# Editing a Minibinder Against Helicobacter Acyl Carrier Protein

Target, Helicobacter acyl carrier protein: MEQQVYEILSNILETPANAQTALSMSSCPAWTSLAHIDIIMSCEETFDIAFGQEDLPTLTSQEALIAKIAELVNAK

Starting minibinder, 70 residues: SRKMRRLEKILKLAKRFLPDHTEEFDKVEEEAPDDDEEFAEGLKKVLRKYLPPEVLKIFEDAIEEVMNNV

The two are predicted to dock like this:
Amino acid sequence: MEQQVYEILSNILETPANAQTALSMSSCPAWTSLAHIDIIMSCEETFDIAFGQEDLPTLTSQEALIAKIAELVNAK
Amino acid sequence: SRKMRRLEKILKLAKRFLPDHTEEFDKVEEEAPDDDEEFAEGLKKVLRKYLPPEVLKIFEDAIEEVMNNV
Repeated sequence: MEQQVYEILSNILETPANAQTALSMSSCPAWTSLAHIDIIMSCEETFDIAFGQEDLPTLTSQEALIAKIAELVNAK
Repeated sequence: SRKMRRLEKILKLAKRFLPDHTEEFDKVEEEAPDDDEEFAEGLKKVLRKYLPPEVLKIFEDAIEEVMNNV
């Protein structure tokens, strides 16, 4: 699960993403609002989940994405 | 166009977040089939009606990013 999130992030942001990174919208200039929409939709498609609109402004870090995806995947 | 494809992706997410307002989004697409500026402005108008400020900002910034880039 986490490795797929890293692949999505690294592909869209064009920067390394792994367990040692702490990527976020605040620390990564490439993580723009447009990139954020791409990241959100790619995660939804990859994991067959749906985020709510309230998740868009909160899932703005690598850690937040992994935690929320794990929550939604486990609730299936 | 690339701009139109990206605006359509944004529209797709907007419709999923606001399923009760799908008709208004469809009308934006129908009224601006080849005019990405009109499409972008129409999309922002519908979003401003229904999204809370923090969500709206992300959508508006993304739309502006599309319109300012190739």

The target site centered on the nonpolar helical residues Leu34, Ile37, Met41, Leu56 and Pro57, with polar partners at Thr32, Ser33, Asp38, Glu44 and Gln53 and along the loop from Ala50 to Gly52. The binder approached with two helices. Helix 1 presented Leu13 and Phe17, while its Lys9 and Arg16 formed salt bridges with target Asp38 and Glu44, respectively. Helix 4 ran across the site from target Pro57 to Thr32.

All structures were predicted, and all changes in binding were estimated from them by computation rather than measured. Each step made one edit to the parent sequence, the best design up to that point, and an edit was carried forward only if it improved on that sequence.

## Step 1: Ala62Glu

Ala62Glu, in helix 4, scored far below the parent sequence. The alanine had rested against target Ser33 and Leu34, but with glutamate the binder could not be placed reliably. A long, charged side chain probably did not fit a space suited to a methyl group.

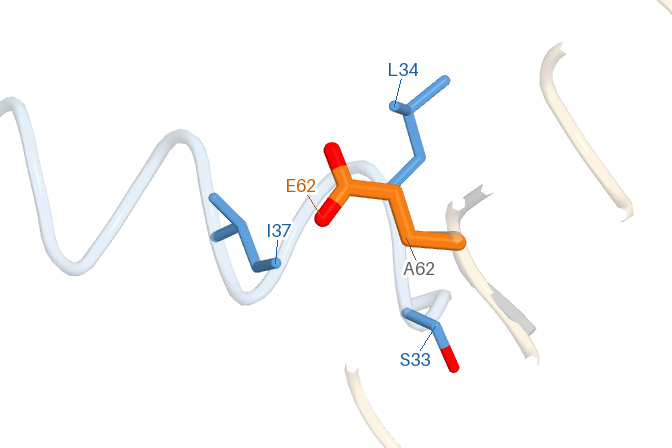
Ala62Glu is shown with target Ser33, Leu34 and Ile37, with the old side chain gray, the new one orange and target residues blue. Only one of the repeated predictions is pictured each time, with dashes for its possible hydrogen bonds; some don't hold up in repeat predictions, and the text doesn't count them.

## Step 2: Val66Ala

Val66Ala made no appreciable difference to the prediction. Valine, late in helix 4, had leaned on target Leu34, which alanine only grazed. Elsewhere, binder Ile10 reached target Leu34 and binder Leu13 reached target Ile40, while binder Phe17 lost its backbone hydrogen bond to target Gln53. Either the valine contributed little or these shifts balanced out.

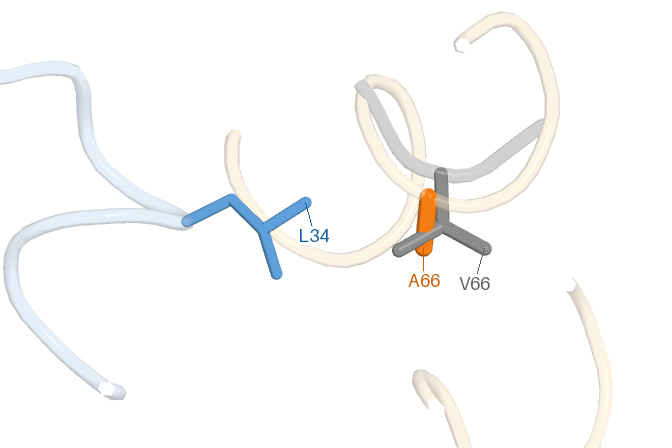
Val66Ala is shown beside target Leu34.

## Step 3: Leu13Met

Leu13Met, in helix 1, was disfavored by the calculation. Methionine kept leucine's contacts with target Ile37 and Met41 and added target Ile40, so the contacts alone did not explain the loss. Its more flexible chain may have been costlier to hold in place.

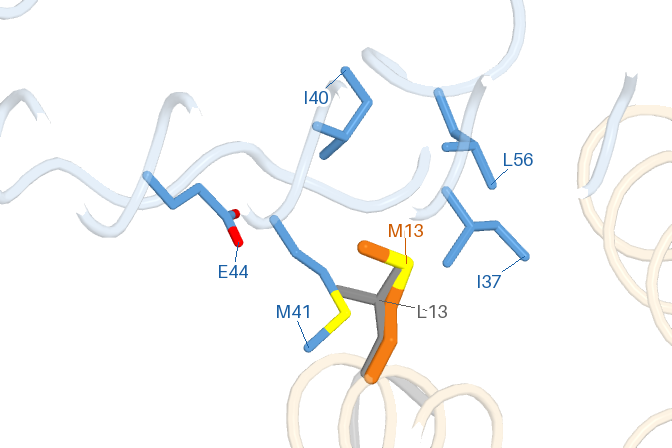
Leu13Met is shown among target Ile37, Ile40, Met41, Glu44 and Leu56.

## Step 4: Glu54Asn

Glu54Asn, in the binder's helix 4, scored level with the parent sequence. Both side chains lay against target Pro57, suggesting that this contact needed no charge. The backbone hydrogen bond between binder Phe17 and target Gln53 again disappeared without evident cost.

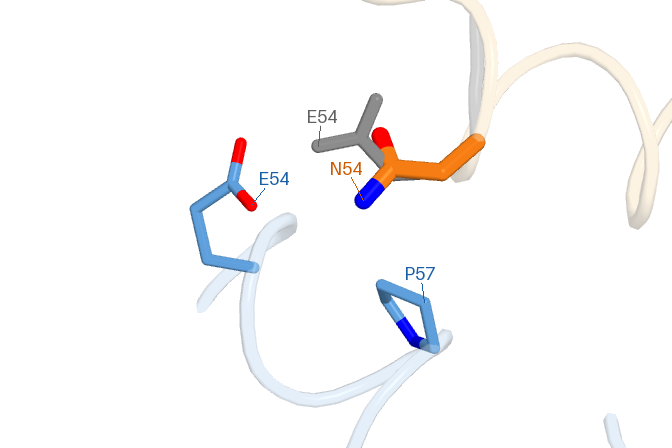
The binder edit Glu54Asn is shown with the target's own Glu54 and Pro57.

## Step 5: Ile58Leu

Ile58Leu brought a predicted loss. From helix 4, isoleucine had touched target His36, Leu56 and Pro57, whereas leucine kept the first two and exchanged Pro57 for Ile37. Because the two side chains are isomers that differ in where they branch, the result pointed to shape as the deciding property.

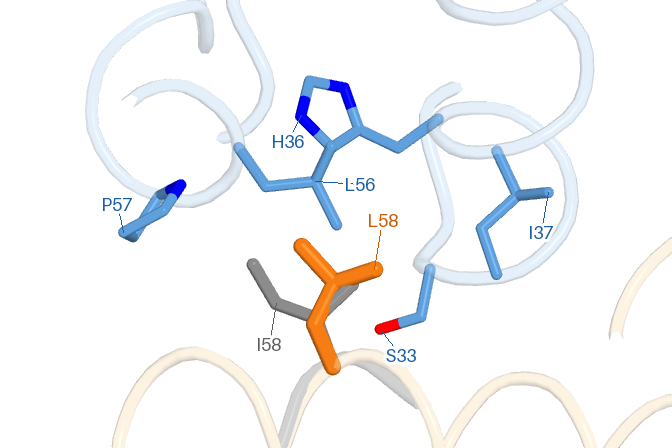
Ile58Leu is shown with target Ser33, His36, Ile37, Leu56 and Pro57.

## Step 6: Glu54Asp

Glu54Asp was neutral in silico. Aspartate kept the negative charge on a shorter side chain and still met target Pro57. Together with the asparagine variant, this suggested that binder position 54 tolerated modest changes in both length and charge.

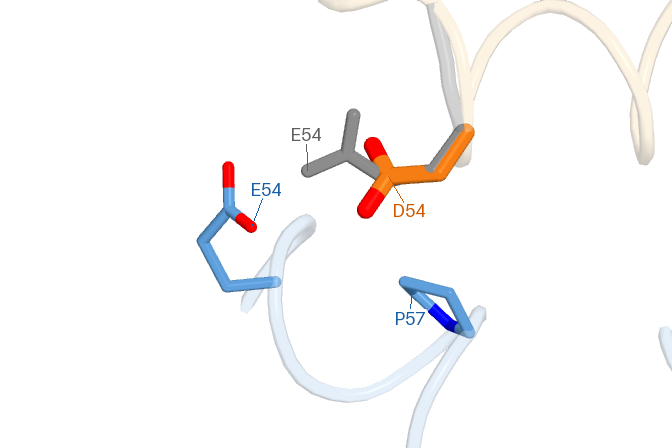
The binder edit Glu54Asp is shown near target Glu54 and Pro57.

## Step 7: Phe17Gln

Phe17Gln, in helix 1, underperformed the parent sequence in silico. The ring had covered target Gly52, Gln53 and Leu56. Glutamine retained the latter two and added hydrogen bonds to the target backbone at Phe51 and Gln53, and binder Ile10, Leu13 and Arg16 also gained contacts. These additions apparently could not replace a broad aromatic face, perhaps because a buried amide must give up its bonds to water.

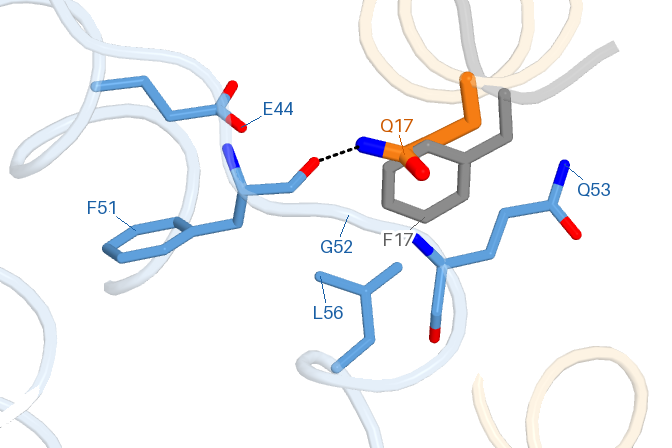
Phe17Gln is shown with target Glu44, Phe51, Gly52, Gln53 and Leu56.

## Step 8: Asp61Glu

Asp61Glu, in helix 4, was neither favored nor disfavored by the calculation. Aspartate had scarcely reached target Ser33, while the longer glutamate formed a hydrogen bond with it. That bond may have been worth no more than those the same groups could make with water.

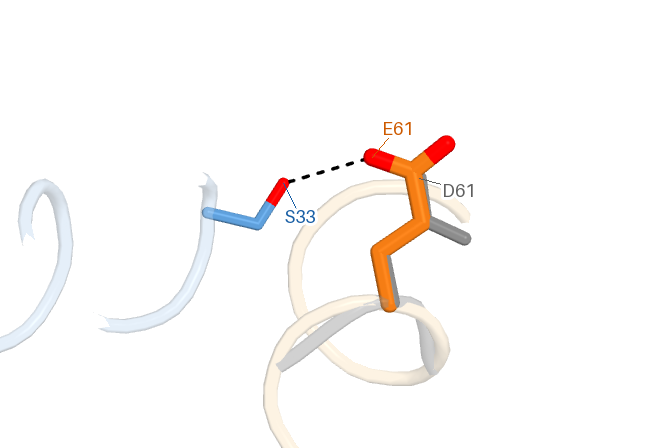
Asp61Glu is shown beside target Ser33.

## Step 9: Arg16Gln

Arg16Gln, in helix 1, scored above the parent sequence and was carried forward. Arginine had formed a salt bridge with target Glu44, touched target Ala50 and hydrogen-bonded to the backbone of target Phe51. Glutamine kept the backbone bond, lost the Ala50 contact and engaged Glu44 through a hydrogen bond. The salt bridge was thus dispensable, and a shorter side chain may have been easier to accommodate.

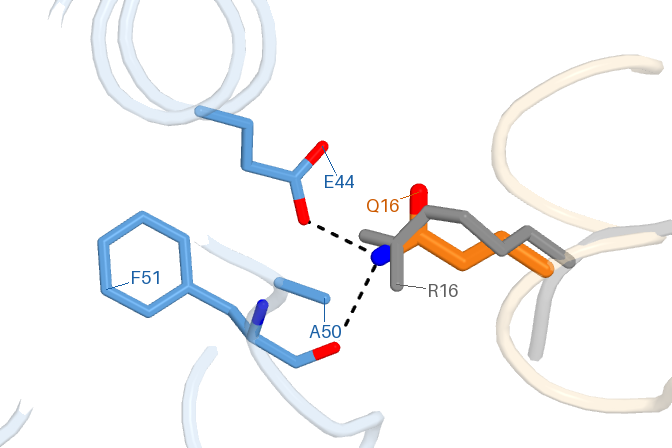
Arg16Gln is shown with target Glu44, Ala50 and Phe51.

## Step 10: Met67Leu

Met67Leu scored about the same as the parent sequence, which now contained Gln16. Neither side chain at this helix 4 position made lasting contact with the target, consistent with the neutral result. Binder Ile10 gained a contact with target Ile37, to no evident benefit.

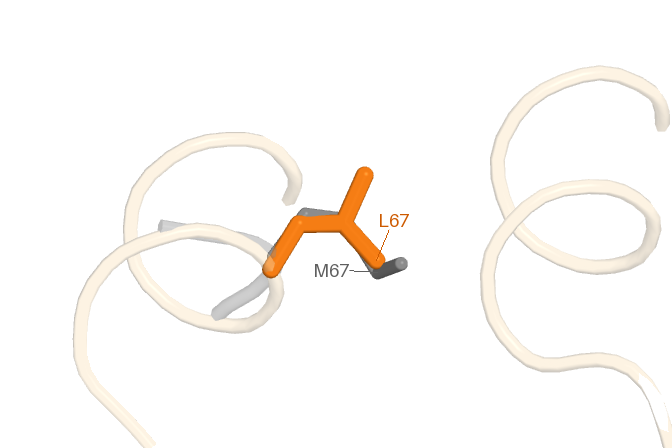
Met67Leu is shown with no target residue close enough to draw.

## Step 11: Leu51Phe

Leu51Phe, in a binder loop, gave neither a predicted gain nor a loss. Leucine had only brushed target Gln53, and the larger ring settled against it. Covering more of this polar residue apparently offered little.

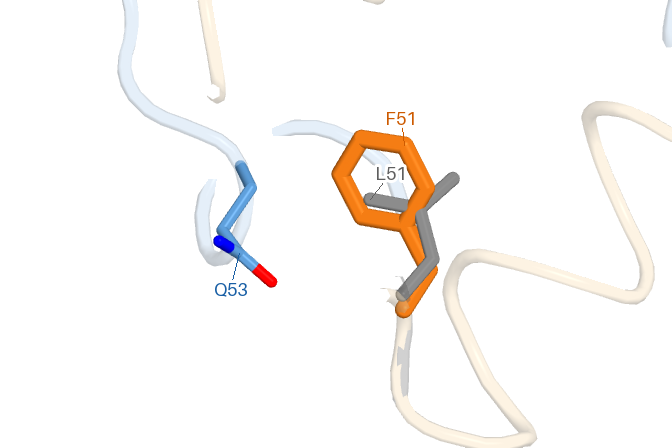
Leu51Phe is shown next to target Gln53.

## Step 12: Phe17Asp

Phe17Asp caused a large predicted loss. Aspartate stayed against target Gln53, with a backbone hydrogen bond to it, but gave up the ring's contacts with target Gly52 and Leu56. Binder Gln16 also lost its bond to target Phe51, and binder Ile58 parted from target Ser33, although binder Ile10 reached target Ile37. Both polar replacements suggested a need for nonpolar bulk here, which a short, charged residue would supply especially poorly.

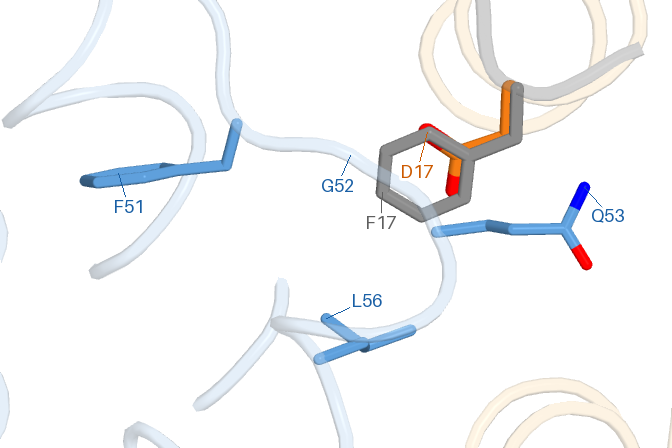
Phe17Asp is shown with target Phe51, Gly52, Gln53 and Leu56.

## Step 13: Leu18Gly

Leu18Gly, in the loop after helix 1, scored below the parent sequence. Leucine had made only glancing contact with target Gln53, and glycine made none that persisted, while binder Ile10 again reached target Ile37. These small changes hardly explained the loss. Glycine may have loosened the binder's own structure beside Phe17.

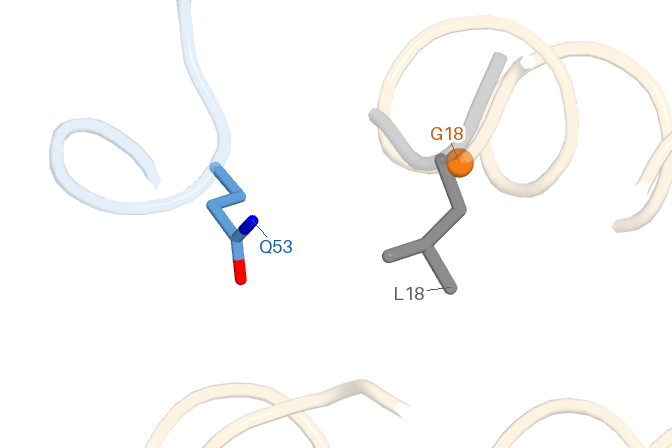
Leu18Gly is shown near target Gln53.

## Step 14: Glu29Ala

Glu29Ala left the prediction essentially unchanged. The position lay in helix 2, where neither residue consistently touched the target, so its charge probably mattered little to the interface.

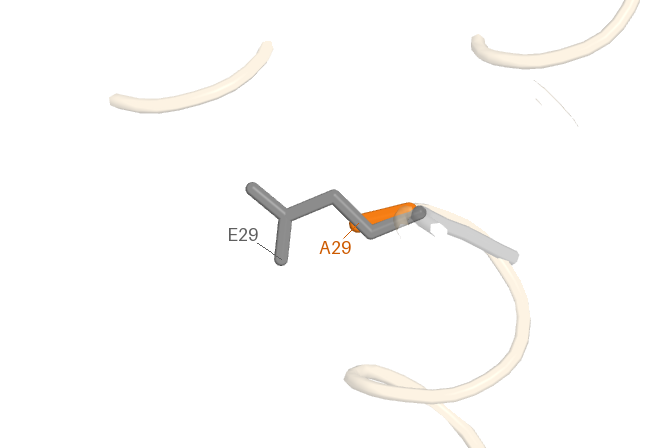
Glu29Ala is shown without target residues, none being near enough to draw.

## Step 15: Phe59Met

Phe59Met, in helix 4, matched the parent sequence in silico. Phenylalanine had spanned target Ile37 and Leu56, whereas methionine met only Leu56. A flexible nonpolar side chain seemed sufficient here, even with the Ile37 contact gone.

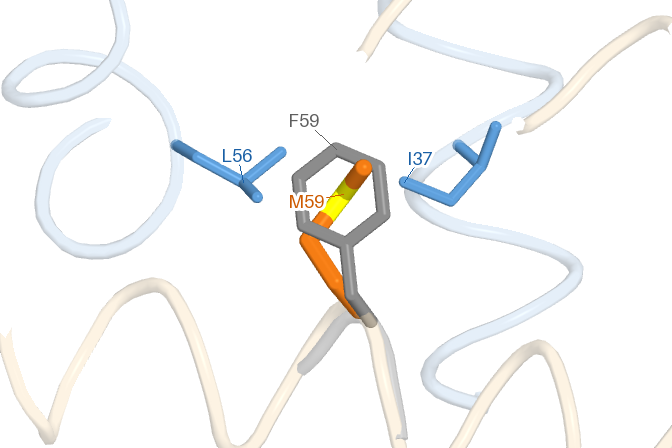
Phe59Met is shown with target Ile37 and Leu56.

## Step 16: Arg6Ala

Arg6Ala, in helix 1, outperformed the parent sequence in silico and was carried forward with Arg16Gln. Neither arginine nor alanine held a contact with the target. Binder Ile10 gained one with target Ile37, but this had also appeared in steps 10, 12 and 13 without improvement, so the contacts left the gain unexplained. Alanine may have steadied the helix by reducing repulsion among its many positive residues.

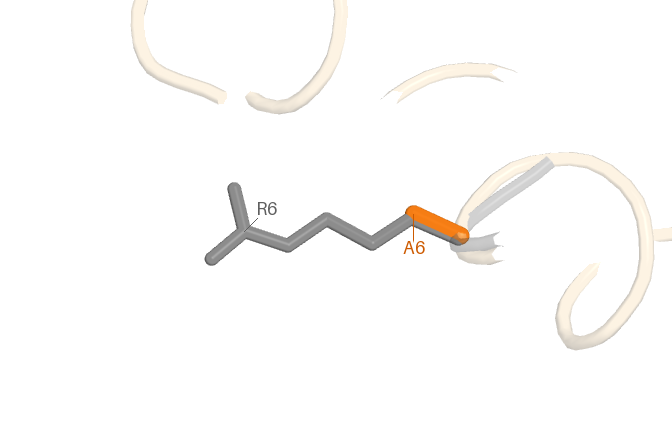
Arg6Ala is shown with no target residue in drawing range.

## Step 17: Ala62Leu

Ala62Leu was strongly disfavored by the calculation. Where alanine had fitted against target Ser33 and Leu34, leucine left the binder's placement uncertain. A charged and a nonpolar replacement had now fared alike, making size the likely obstacle at this point on helix 4.

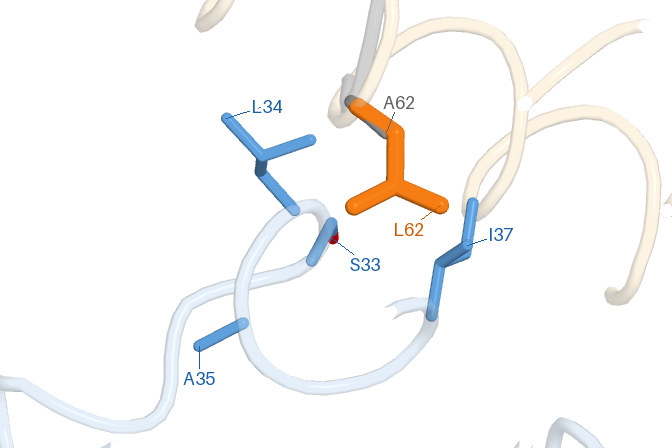
Ala62Leu is laid onto the earlier design's pose, with target Ser33, Leu34, Ala35 and Ile37.

## Step 18: Gln16Glu

Gln16Glu scored on a par with the parent sequence, so glutamine stayed. Glutamate lost the hydrogen bonds to target Glu44 and the target Phe51 backbone, and it placed a negative charge near Glu44. The contacts did not explain why this went unpenalized. Since glutamate and glutamine are similar in size, the advantage over arginine may have come from shorter length or removal of positive charge more than from hydrogen bonding.

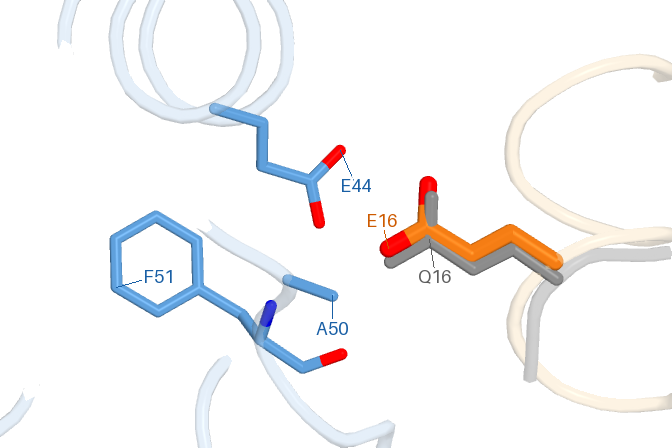
Gln16Glu is shown with target Glu44, Ala50 and Phe51.

## The resulting design

The best design combined Arg6Ala and Arg16Gln. It scored far above the starting minibinder, and its interface was predicted with confidence.

Final sequence: SRKMRALEKILKLAKQFLPDHTEEFDKVEEEAPDDDEEFAEGLKKVLRKYLPPEVLKIFEDAIEEVMNNV

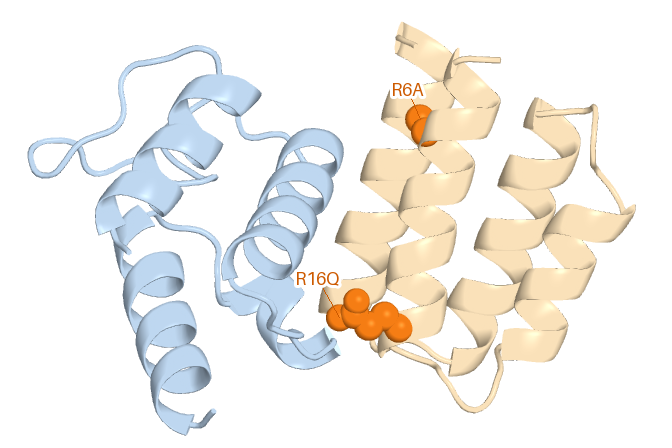
The whole final complex is shown with the target pale blue, the binder pale orange and the side chains that differ from the start as orange spheres.

## What the target wants from a binder

The predictions favored closely fitted nonpolar side chains on two binder helices. Helix 1 did best with leucine at 13, against target Ile37, Ile40 and Met41, and an aromatic ring at 17, over target Gly52, Gln53 and Leu56. Helix 4 did best with isoleucine at 58, near target His36, Leu56 and Pro57, and a small alanine at 62, against target Ser33 and Leu34. The polar links from binder Lys9 to target Asp38 and from binder Glu65 to target Thr32 and Leu34 persisted, but their importance was not tested.

Around this core, the calculation preferred alanine to arginine at binder position 6 and a mid-sized polar residue to arginine at 16. It tolerated the edits tried at 29, 51, 54, 59, 61, 66 and 67, and an added contact or hydrogen bond was no guarantee of a predicted gain. The predictions argued against methionine at 13, leucine at 58 and glycine at 18, and most strongly against a larger side chain at 62 or a polar one at 17, particularly aspartate.